# Mutating a minibinder against a carboxymuconolactone decarboxylase family protein

The surface covered by the binder was almost entirely helical, with aromatic and aliphatic side chains lying among charged and polar ones. It belonged to a carboxymuconolactone decarboxylase family protein from Actinomycetota.

Target sequence: MGAAMAENGEKVMGRFLGAENVERGQAFLEALDPELHRYVIEFVYGQVYSGDVLDPKTRALCTVAMLACLDQQLQLAVYARSARRLGASEDEIREVLRQVAVYGGFPCAWNALATMKRALANAPDISA

The starting binder had 63 residues, forming two helices and a C-terminal tail.

Starting sequence: MTPEELVELYVKANKANQKARDMEREVFGNPDPTEEQLEELARLKKESEKLMTEMDKYYVLPV

All structures and binding outcomes here were predicted from modeled interfaces, not measured. Each round mutated the best design so far, called the reference, and was compared with it. Mutations always refer to the binder.

## 1. L6K

L6, in the first helix, packed against target R24 and F28. The L6K form was predicted to perform worse than the reference, and no reliable pose emerged. Lysine probably suited neither the nonpolar ring nor the positively charged arginine.

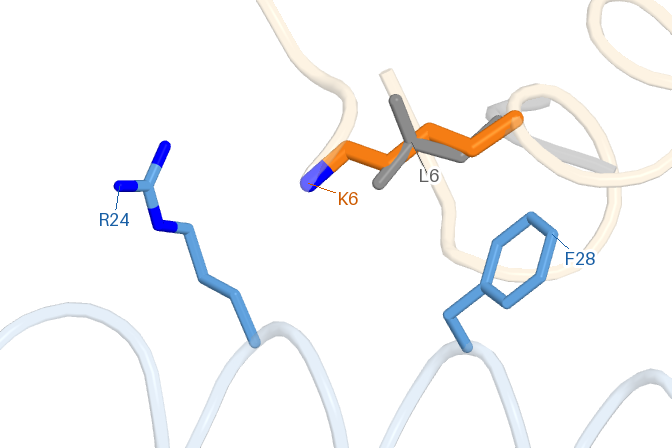
L6K beside target R24 and F28, with the old side chain gray, the new one orange and target residues blue. Throughout, dashed lines are the polar contacts of just the one model drawn; the text follows the consensus of the predictions, so the two can differ.

## 2. P3Y and Y59L

P3, early in the first helix, rested on target A27. Y59, in the tail, contacted target L17, N21, V78 and R81 and hydrogen-bonded to S82. The pair's predicted effect on binding was unfavorable. The model could not place the binder with confidence, and this round could not separate the two mutations.

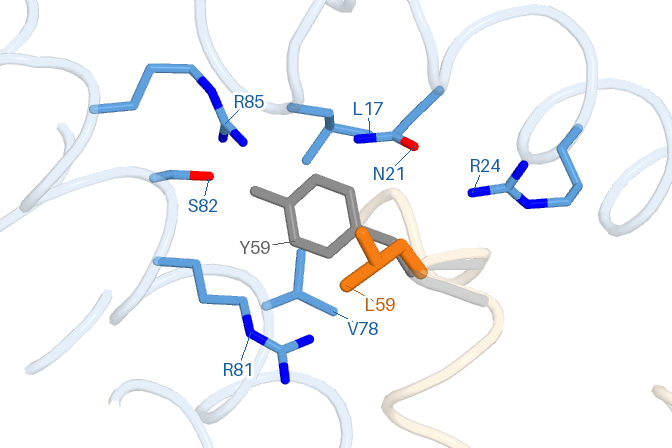
Y59L among target L17, N21, V78, R81 and S82.

## 3. Y10Q and R21A

In the first helix, Y10 lay against target F28 and L74, while R21 formed a salt bridge with target D71. With Y10Q and R21A, the modeled association seemed to deteriorate, leaving no dependable pose. The added polarity, the missing charge pair or both could have been responsible.

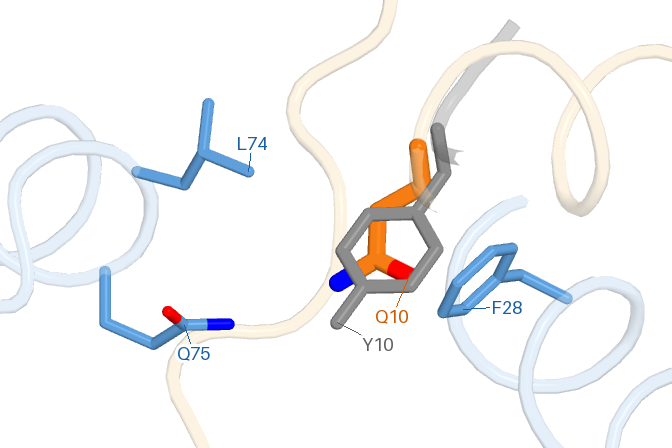
Y10Q with target F28, L74 and Q75.

## 4. V7A

V7, in the first helix, touched the target's nonpolar F28, A31 and L32. The modeled complex suggested that V7A left binding about unchanged, so valine stayed. Alanine still reached F28 and L32, and small gains elsewhere accompanied losses in the tail. A methyl group apparently sufficed here.

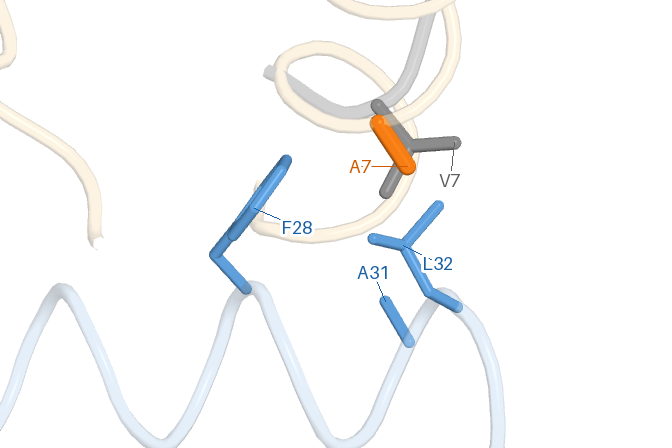
V7A facing target F28, A31 and L32.

## 5. V7T

The same valine, seated on target F28, A31 and L32, became threonine. This form was predicted to bind less well than the reference. Threonine only grazed F28 and L32, and binder P3 lost contact with target A27. Because threonine resembles valine in shape, its hydroxyl was the likely liability on this hydrophobic patch.

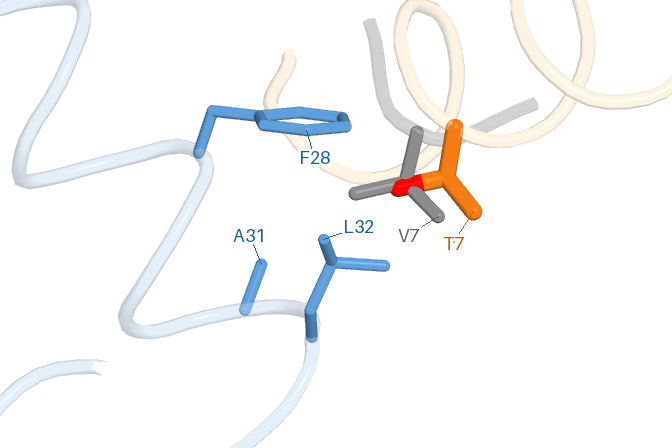
V7T near target F28, A31 and L32.

## 6. D56S

D56, in the second helix, formed a salt bridge with target R118, a hydrogen bond with N122 and a backbone hydrogen bond with R81. The computed effect of D56S was unfavorable, and the binder's placement became uncertain. A short, neutral serine presumably could not replace a carboxylate between two arginines.

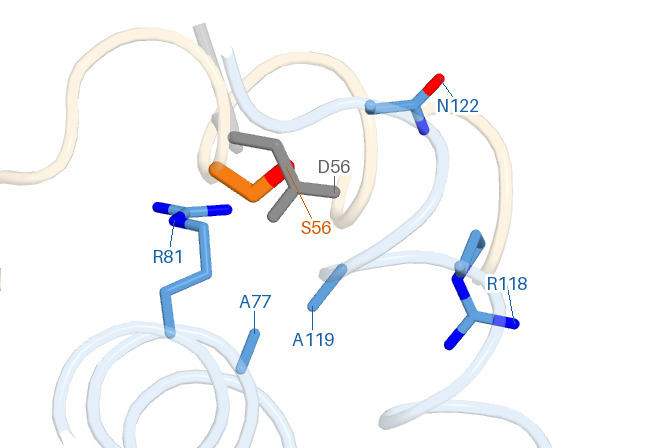
D56S with target R81, R118 and N122.

## 7. P3Y

The proline resting on target A27 was now mutated alone. With P3Y, the predicted association seemed to weaken, again without a credible pose. Tyrosine may have been too bulky, or proline may have helped start the helix. P3Y could therefore account for round 2, leaving the effect of Y59L unknown.

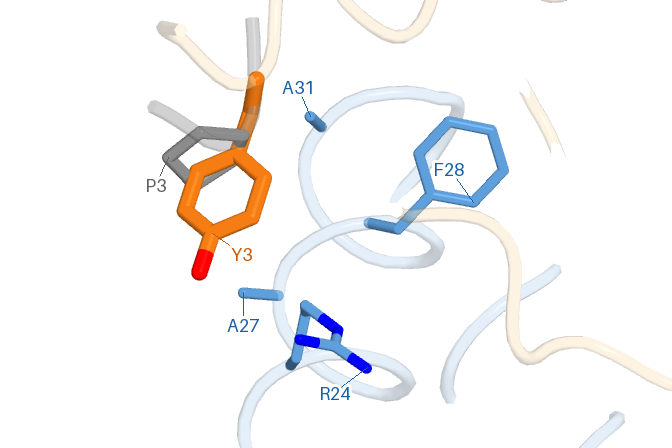
P3Y near target R24, A27, F28 and A31.

## 8. Y59N

The tail's Y59 spanned target L17, N21, V78, R81 and S82. The model suggested that Y59N tightened binding, and this design became the reference. Asparagine kept the contact with N21 and hydrogen-bonded to R81 and the backbone of L17. A compact amide plausibly matched these polar partners better than a large ring.

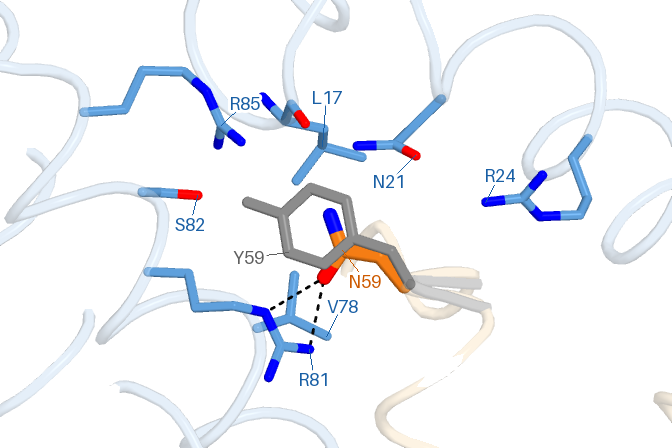
Y59N among target L17, N21, V78, R81 and S82.

## 9. V7F and E49S

V7 occupied the patch of target F28, A31 and L32, while E49, in the second helix, only brushed target R118. The double mutant was predicted to perform worse than the reference. Phenylalanine packed against L32 alone, and serine remained marginal to R118. The ring may have been too large, although losing a negative charge near arginine could also have mattered.

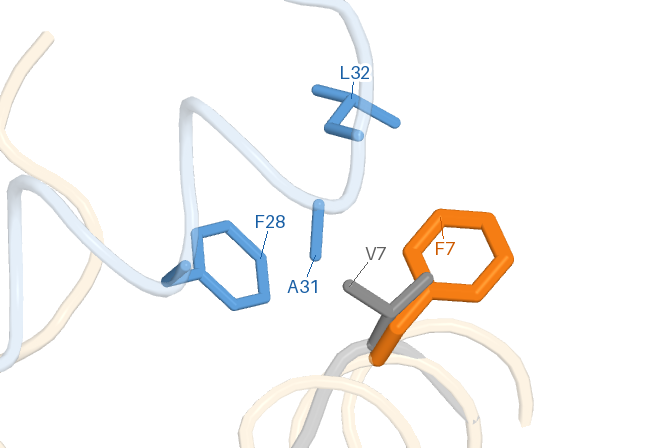
V7F beside target F28, A31 and L32.

## 10. Y10A and N17D

Y10 contacted target F28 and L74, and N17, further along the first helix, contacted target Q73. The predicted net effect was null, and neither mutation was kept. Alanine retained only F28, aspartate stayed on Q73, and binder E4 and M52 picked up target A31 and Q73, respectively. The tyrosine ring thus appeared dispensable, at least in this pairing.

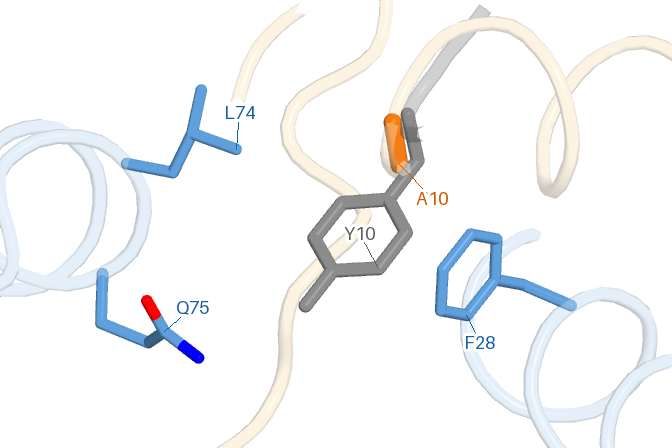
Y10A with target F28, L74 and Q75.

## 11. D56F and N59S

In the reference, D56 formed salt bridges with target R81 and R118 and a hydrogen bond with N122. N59 bonded to target R81 and the L17 backbone. With both mutations, the modeled association seemed to deteriorate. Phenylalanine packed against target L74, A77, R118 and A119 but could form no salt bridges, and serine lost the L17 bond. The added packing apparently did not repay these losses, whose individual costs were unresolved.

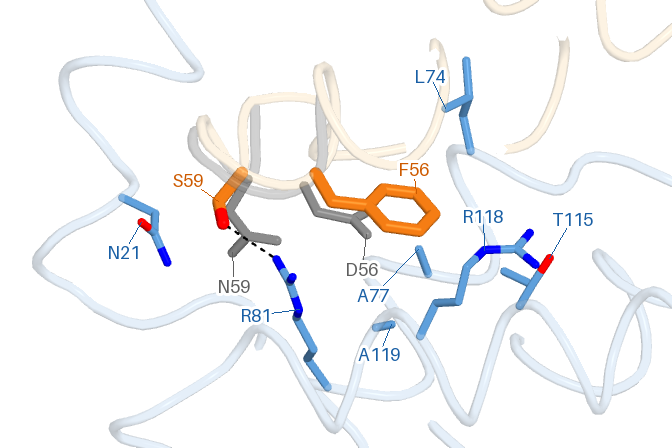
D56F and N59S amid target N21, L74, A77, R81, R118 and A119.

## 12. M23A

M23, in the first helix, had no persistent contact with the target. The model suggested that M23A did not alter binding, and it was not adopted. Alanine made no steady contact either, as expected of a position outside the interface.

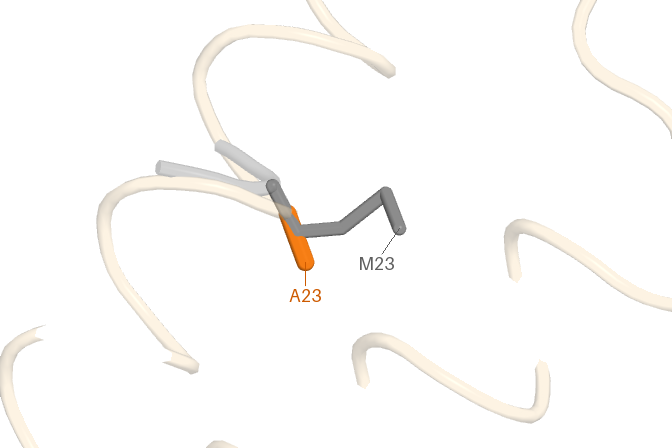
M23A, with no target residue near enough to be drawn.

## 13. N14D and L61S

N14, in the first helix, lay against target L74, and L61, in the tail, against target Q75 and V78. This form was predicted to perform far better than the reference and replaced it. Aspartate scarcely reached L74, and serine kept only V78. Binder V63 gained a backbone hydrogen bond to target Y79 while leaving V40. A smaller residue at 61 may have let the tail reseat, but the contacts did not fully explain so large a gain, and neither mutation was tested alone.

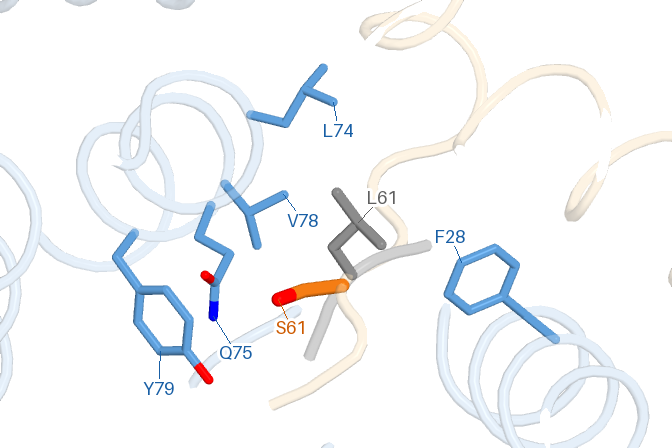
L61S with target Q75, V78 and Y79.

## 14. E4K

E4, near the start of the first helix, made only glancing contact with target A31. The computed effect of E4K was neutral, so glutamate remained. Lysine was equally peripheral, although binder N59 gained contact with target V78. Charge probably mattered little at this edge.

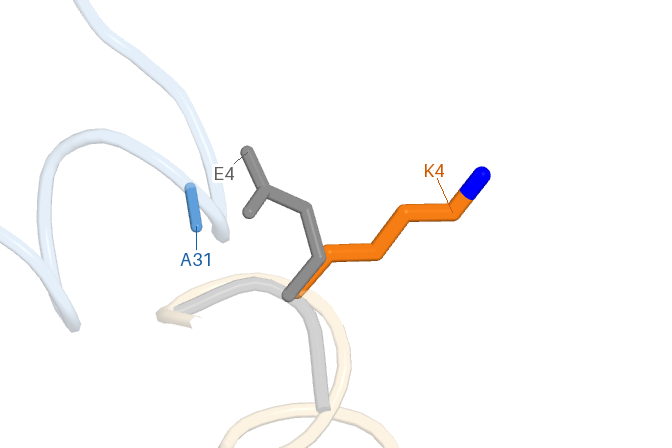
E4K near target A31.

## 15. E24Q

Binder E24, in the first helix, hydrogen-bonded to target N111. With E24Q, the predicted association seemed to hold, and the reference was retained. Glutamine preserved the bond and also touched target P107. The neutral partner evidently needed no charge from the binder.

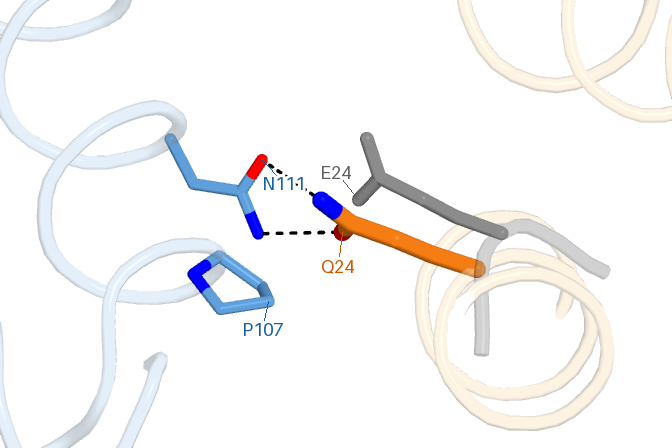
E24Q beside target P107 and N111.

## 16. L6I and D56S

L6 packed against target R24 and F28, while D56 engaged target R81, R118 and N122. The modeled complex suggested that the pair loosened binding, and it was discarded. Isoleucine kept both contacts. Serine bonded to N122 but lost both salt bridges, and binder M52 no longer touched R118. Given round 6, D56S was the likelier cause, though L6I was never isolated.

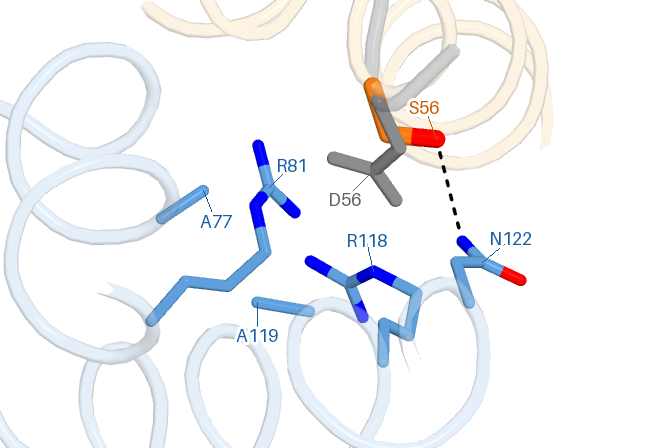
D56S with target R81, R118 and N122.

## The final design and the target's preferences

The best design came from round 13 and carried N14D, Y59N and L61S. It was predicted to bind far better than the starting design, with a confidently modeled interface.

Final sequence: MTPEELVELYVKADKANQKARDMEREVFGNPDPTEEQLEELARLKKESEKLMTEMDKYNVSPV

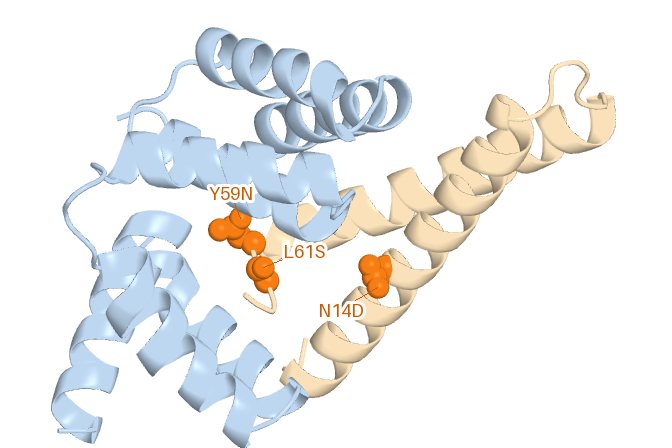
The final complex, with the target pale blue, the binder pale orange and side chains differing from the start as orange spheres.

The predictions favored nonpolar side chains over target A27, F28, A31 and L32: proline at binder position 3, leucine at 6, and valine or alanine at 7. They also favored aspartate at 56, between target R81 and R118. In the tail they preferred asparagine to tyrosine at 59, and serine at 61 in combination with aspartate at 14.

Binder R21 and R25 paired with target D71, and binder Y10, A13, M52 and M55 covered target L74, although none was tested alone. Position 24 accepted either glutamate or glutamine as a partner for target N111, while positions 4 and 23 tolerated the changes tried.

The predictions argued against tyrosine at 3, lysine at 6, threonine at 7 and, less certainly, phenylalanine at 7. Most consistently, they disfavored every design that gave up the negative charge at 56.